# Tuning a nanobody against L-rhamnose mutarotase

The target, L-rhamnose mutarotase from Marinilabiliales: MMEEPSTKKKLQRVCLTLDLVNDPNLISEYKKYHRPANTWEVIIEGIRNAGIEIMDIYNVDNRLFMICEFPSELSLVECWRKMADAPKQDEWAELMAKFQQALPGHKLEWVEMERIFTLNNTN

The starting binder, a nanobody (VHH): QVQLVESGGGLVQAGGTLKLSCAASGSIFSSSGVAWYRQAPGKQRELVASINLLGEEVYADSVKGRFTISKDNAENTLYLRMNSLKPEDTAVYYCKALYDTDEIPGPYWGQGTQVTVSS

In silico complex, binder last:
Amino acid sequence: MMEEPSTKKKLQRVCLTLDLVNDPNLISEYKKYHRPANTWEVIIEGIRNAGIEIMDIYNVDNRLFMICEFPSELSLVECWRKMADAPKQDEWAELMAKFQQALPGHKLEWVEMERIFTLNNTN
Amino acid sequence: QVQLVESGGGLVQAGGTLKLSCAASGSIFSSSGVAWYRQAPGKQRELVASINLLGEEVYADSVKGRFTISKDNAENTLYLRMNSLKPEDTAVYYCKALYDTDEIPGPYWGQGTQVTVSS
């Protein structure tokens, strides 16, 4: 195993949610674009270059949930800003907007969720 | 057991043309998204061009209009035709494949082929 420059890199976790248009065909197509062989390579590179180390998206019905992890010295705002400036991100966002639906009372965007419970509060 | 082998690199004069090939074994390209990356000495590896499984092609701005990516599923081979080569295109070029399943750990990379463009 190659030794990293910092063996004690701390990640912060942020969870976000967004809805899909409640149409089974659009939901299926959205998921298809997120299979490894279908996501645009340039978008994956943009996510990595923004400092994001984990990005997992889950779905139930028309609801999405994202777990995003990045180094504790960064902020979500910094990471999102770098992603927004990455090559082809505008084109990808336009494509994704075809499938996405804003949460009630929100703009069309991923909405950061509040952690309301954590089991291991020993510190 | 997926193996990718690049070929077709070499030394070429500026303005010249090369065609790179990537032959796959142990799986089929018809089930994969494919890409070419390159890495110049002292620089980070960068995406050159890709074709996803849906057939959508993406090119880096620095090569758009000069390079053409293509995939021949019958021959299980990925190509990169490089025209109007510039010294800035000098790099090791890598083939990459991603498969349409969570069961295949990926990505798979070839060992690379050197392209050197002289002024």

The site on the target includes a loop carrying Arg35, Pro36, Ala37, Asn38 and Trp40. Helical residues flank it, Lys32 and Tyr33 on one side and Glu41, Val42, Glu45 and Arg48 on the other, and Lys88 joins from another loop. The binder meets this surface with its CDR2 and CDR3 loops and part of its framework.

All structures and binding outcomes here are computed predictions, not laboratory measurements. Residues are numbered sequentially along each chain, not by an antibody scheme. Each swap is made on the running best, initially the starting binder.

## 1. D100M

Binder Asp100, in CDR3, rests against target Arg35 and forms a salt bridge with it. Does D100M strengthen binding?

No, predicted binding gets weaker. Methionine lies against target Pro36 instead, and binder Lys96 loses its packing against target Glu41. The new nonpolar contact probably cannot repay the lost charge pair.

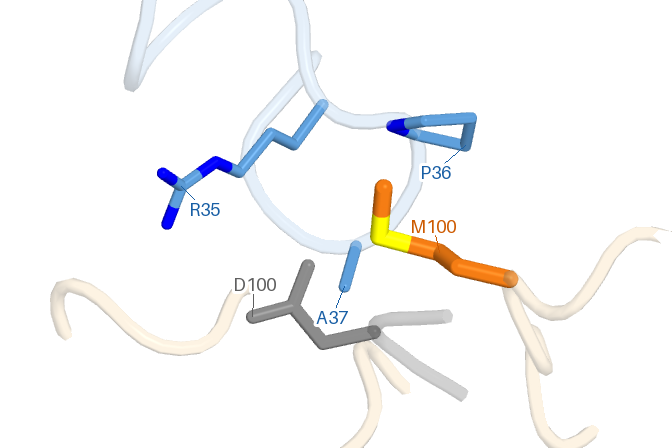
D100M near target Arg35, Pro36 and Ala37, with the old side chain in gray, the new one in orange and target residues in blue. Dashes in these pictures mark polar contacts in a single prediction; the text counts only contacts that most of the models share.

## 2. S50G

Binder Ser50, in CDR2, sits against target Glu41. Is S50G an upgrade or a downgrade?

A large predicted downgrade. The binder can no longer be placed reliably on the target. Removing the side chain may take support from Glu41 and loosen the binder's backbone.

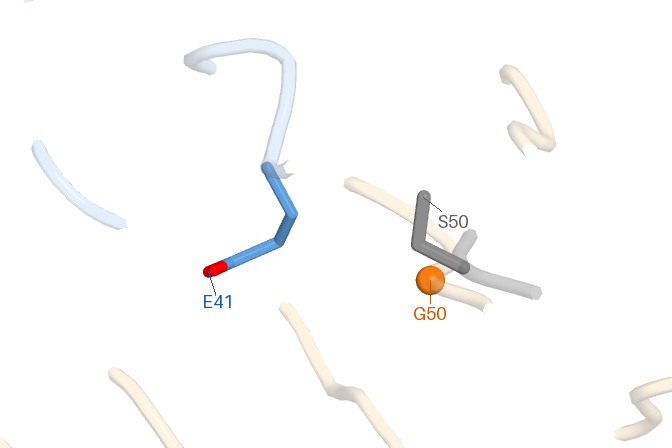
S50G beside target Glu41.

## 3. D102E

Binder Asp102, in CDR3, only grazes target Pro36. Which binds more strongly, D102E or the running best?

Neither; their predictions look equivalent, so Asp102 stays. Glutamate makes no lasting target contact, which suggests that its extra reach goes unused.

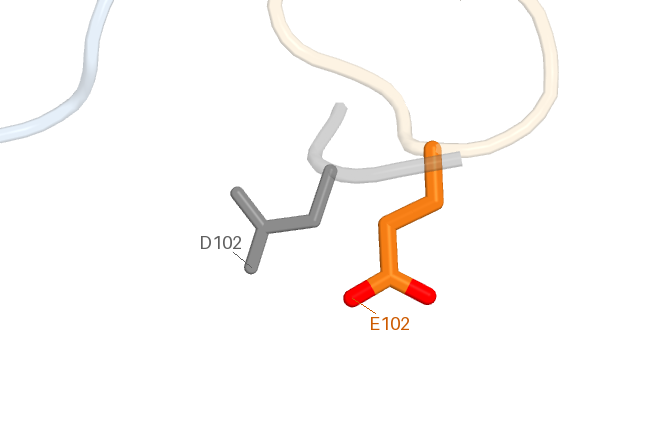
D102E, with no target residue close enough to draw.

## 4. S50D

S50D puts an acid in place of the binder serine that touches target Glu41. Keep or toss?

Toss; modelled binding worsens. Aspartate still touches Glu41 and hydrogen-bonds to its backbone, while the backbone of binder Leu53 gains a hydrogen bond to target Asn38. The cost of bringing two negative charges together likely outweighs these gains.

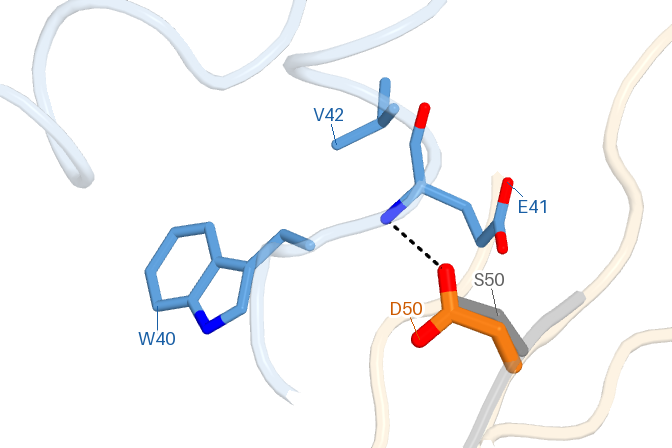
S50D with target Trp40, Glu41 and Val42.

## 5. K96Y

Binder Lys96, in CDR3, lies against target Glu41 in a salt bridge, though it is also near the like charge of target Arg48. Would K96Y hurt the binder's grip?

Yes, it is expected to weaken binding greatly. No dependable bound arrangement emerges. Pairing with Glu41 seems to matter more than any repulsion from Arg48, and the bulky ring may also fit poorly.

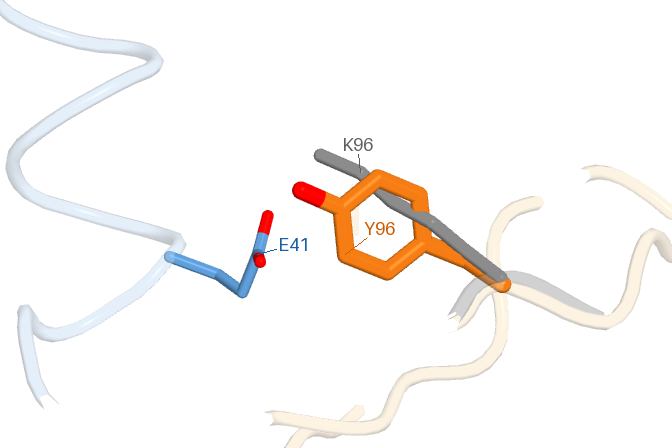
K96Y laid onto the earlier pose, beside target Glu41.

## 6. N52M

Binder Asn52, in CDR2, touches target Asn38 and hydrogen-bonds to its backbone. Does N52M strengthen binding?

No, computed binding gets far weaker, and the binder's placement becomes uncertain. Methionine cannot replace the amide's hydrogen bond, which plausibly anchors CDR2 to the target loop.

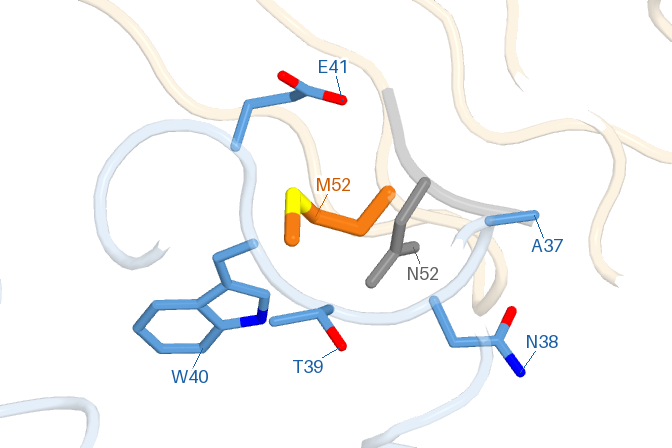
N52M laid onto the earlier pose, along target residues Ala37 to Glu41.

## 7. S31D

Binder Ser31, in CDR1, has no consistent contact with the target. Is S31D an upgrade or a downgrade?

A predicted upgrade, and this design becomes the running best. Aspartate has no consistent target contact either, so the contacts do not explain the gain.

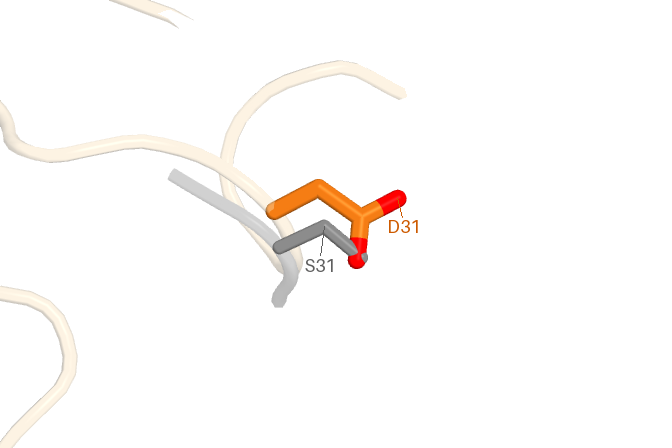
S31D, with no target residue close enough to draw.

## 8. D102E

With Asp31 now in the binder, its Asp102 still brushes target Pro36. How does D102E rank against this running best?

They look equivalent in the prediction, and the swap is left behind. Glutamate also just brushes Pro36, so the length of this peripheral acid appears to matter little.

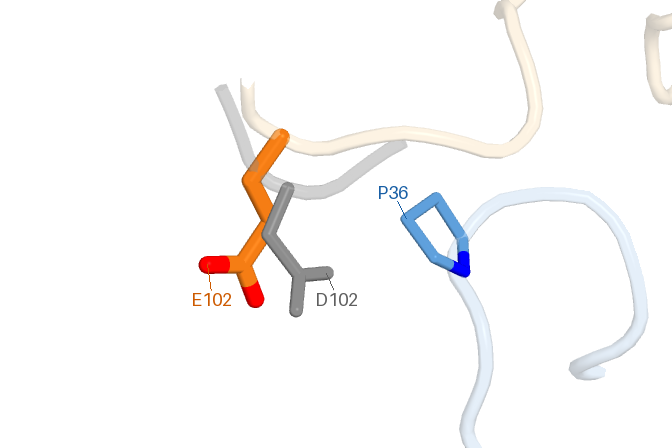
D102E near target Pro36.

## 9. D100Q

In the running best, binder Asp100 nestles against target Arg35 and Ala37. It holds Arg35 through a salt bridge and a hydrogen bond from its own backbone, and also hydrogen-bonds to the backbone of Ala37. D100Q: keep or toss?

Toss; predicted binding worsens sharply. Glutamine only skims target Arg35, Pro36 and Ala37. It is polar, but being neutral and longer, it apparently cannot sustain aspartate's network.

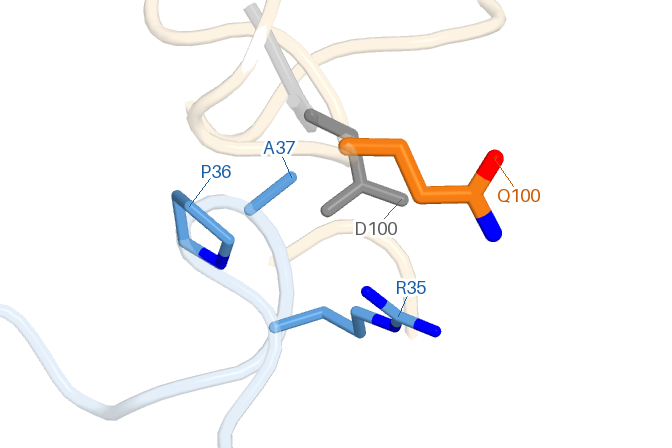
D100Q with target Arg35, Pro36 and Ala37.

## 10. S50L

S50L replaces the small binder serine next to target Glu41 with a larger, nonpolar residue. Would it hurt the binder's grip?

Yes, the modelled grip is much weaker, with no trustworthy pose. Leucine may crowd Glu41. Since glycine and aspartate also fare worse, the position seems to suit a small, neutral, polar side chain.

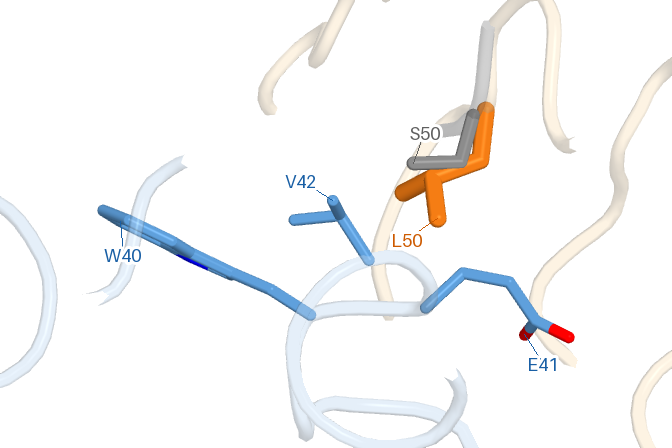
S50L laid onto the earlier pose, with target Trp40, Glu41 and Val42.

## 11. D100V

Binder Asp100 ties CDR3 to target Arg35 and Ala37. Does D100V strengthen binding?

No, predicted binding gets far weaker. Valine gives up those links and leans on target Pro36. Methionine, glutamine and valine differ in shape but all lack the negative charge, which points to the salt bridge as the important loss.

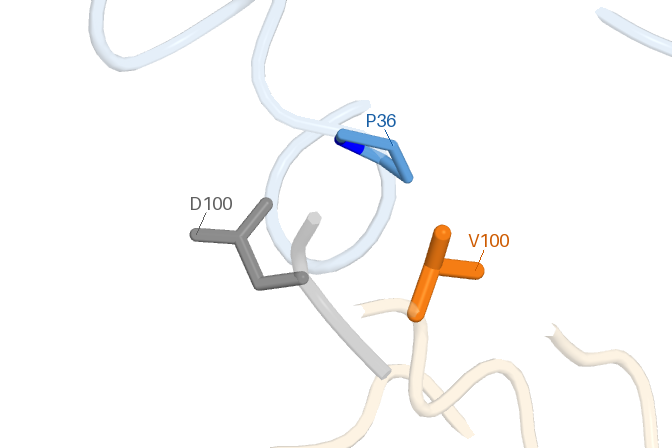
D100V beside target Pro36, with the old binder laid onto the new pose.

## 12. L98G

Binder Leu98, in CDR3, rests on target Pro36. Is L98G an upgrade or a downgrade?

Neither; it is computed to be a sideways move, and Leu98 stays. Glycine loses the Pro36 contact and only grazes target Ala37. That such a large deletion is tolerated suggests this packing contributes little.

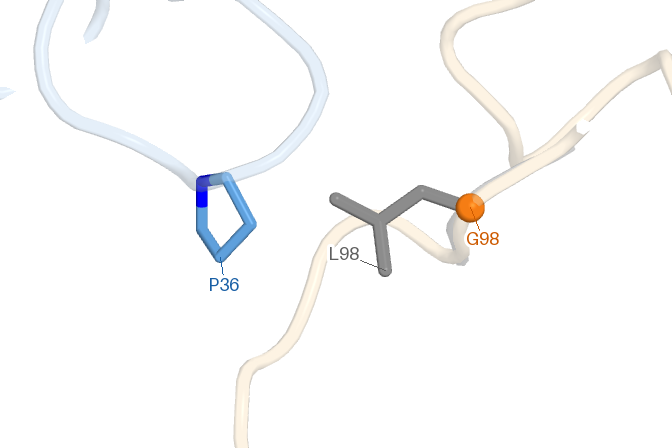
L98G beside target Pro36.

## 13. Y59F

Binder Tyr59, in CDR2, makes glancing contact with target Lys88. Which binds more strongly, Y59F or the running best?

Neither is predicted to have the edge, so Tyr59 remains. Phenylalanine keeps the same faint contact, implying that the tyrosine hydroxyl does little for binding.

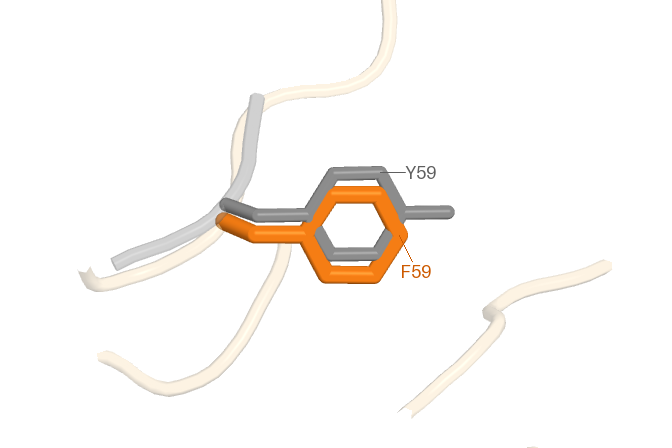
Y59F, with no target residue close enough to draw.

## 14. A35P

Binder Ala35, at the end of CDR1, sits against target Glu41. A35P: keep or toss?

Toss; expected binding falls steeply, and no convincing complex is found. Proline restricts the backbone and lacks an amide hydrogen, so it may distort the strand that faces Glu41.

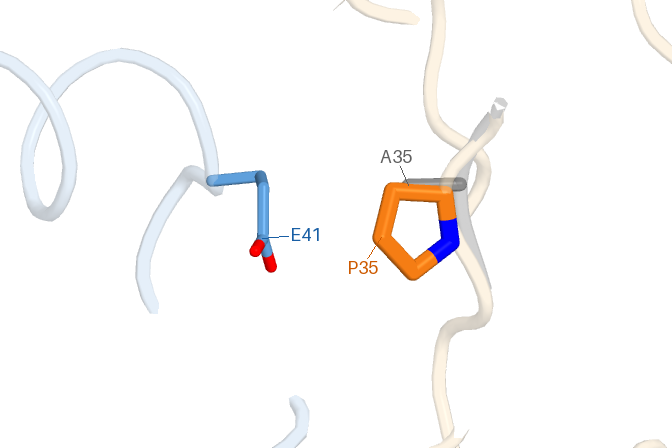
A35P laid onto the earlier pose, beside target Glu41.

## 15. V58I

Binder Val58, in CDR2, fits against target Trp40, Val42 and Lys88. Would V58I hurt the binder's grip?

No, it is predicted to improve it, and V58I joins S31D in the running best. Isoleucine touches the same residues. It keeps valine's branched shape and adds one carbon, which probably fills this largely nonpolar patch more snugly.

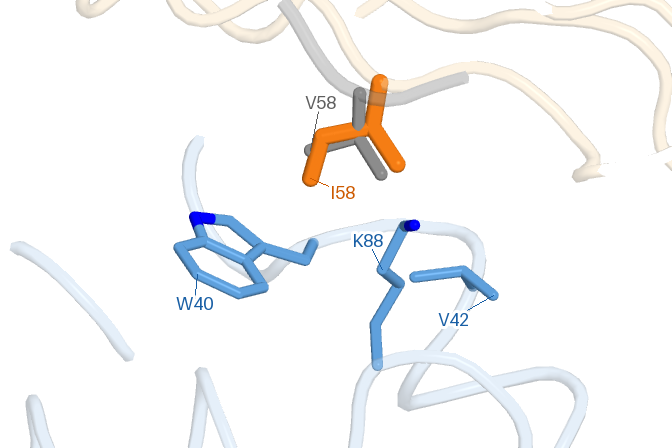
V58I with target Trp40, Val42 and Lys88.

## 16. E56D

Binder Glu56, in CDR2, hydrogen-bonds to target Tyr33 and Trp40 and lies against Tyr33. Does E56D strengthen binding?

No, modelled binding stays about the same, and Glu56 is retained. The shorter acid loses Tyr33 but keeps its bond to Trp40 and now packs there. Binder Ala35 also gains packing against target Glu41, and the backbone of binder Leu53 gains a hydrogen bond to target Asn38. The gains and losses may simply cancel.

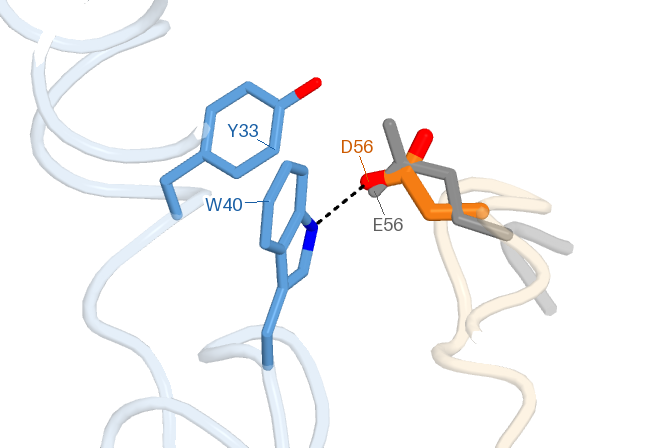
E56D with target Tyr33 and Trp40.

## 17. P107D

Binder Pro107, in CDR3, makes no sustained target contact. Is P107D an upgrade or a downgrade?

Neither; the prediction is essentially level, and the swap is not kept. Aspartate finds no steady partner on the target, but contacts shift elsewhere in CDR3. Binder Asp102 gains a salt bridge to target Arg35, while binder Asp100 loses its packing and backbone hydrogen bond there and settles against target Pro36. This looks like an even trade.

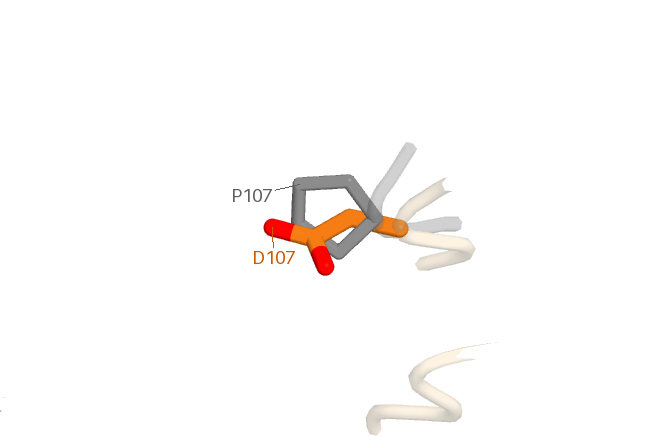
P107D, with no target residue close enough to draw.

## The resulting design

The overall best is S31D/V58I: QVQLVESGGGLVQAGGTLKLSCAASGSIFSDSGVAWYRQAPGKQRELVASINLLGEEIYADSVKGRFTISKDNAENTLYLRMNSLKPEDTAVYYCKALYDTDEIPGPYWGQGTQVTVSS

It is predicted to bind far better than the starting binder, and its interface is modelled with confidence. The original contacts persist, and the additions include a salt bridge from binder framework residue Asp61 to target Lys88.

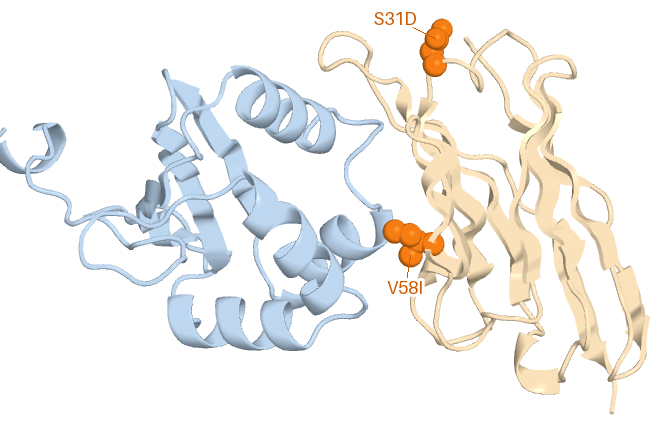
The whole final complex, with the target in pale blue, the binder in pale orange and the side chains of binder Asp31 and Ile58 as orange spheres.

## What this target wants from a binder

The predictions favor complementary charges in CDR3: aspartate at binder position 100 for target Arg35, and lysine at 96 for target Glu41. Around Glu41 they favor keeping the binder's small Ser50 and Ala35. Binder Asn52 supplies an amide for the backbone of target Asn38, and isoleucine at 58 suits the target's Trp40 and Val42 patch better than valine. Aspartate at binder position 31 is also favored, for reasons the contacts do not reveal.

Binder Tyr37, Leu47, Leu53 and Leu54 also line the interface, but their preferences are untested. Binder positions 56, 59, 98, 102 and 107 tolerate the swaps tried, without predicted benefit.

The predictions argue against removing the charge at binder position 96 or 100, trading the amide at 52 for a nonpolar chain, or putting proline at 35. At position 50, they disfavor deleting the side chain, adding nonpolar bulk or placing an acid beside target Glu41.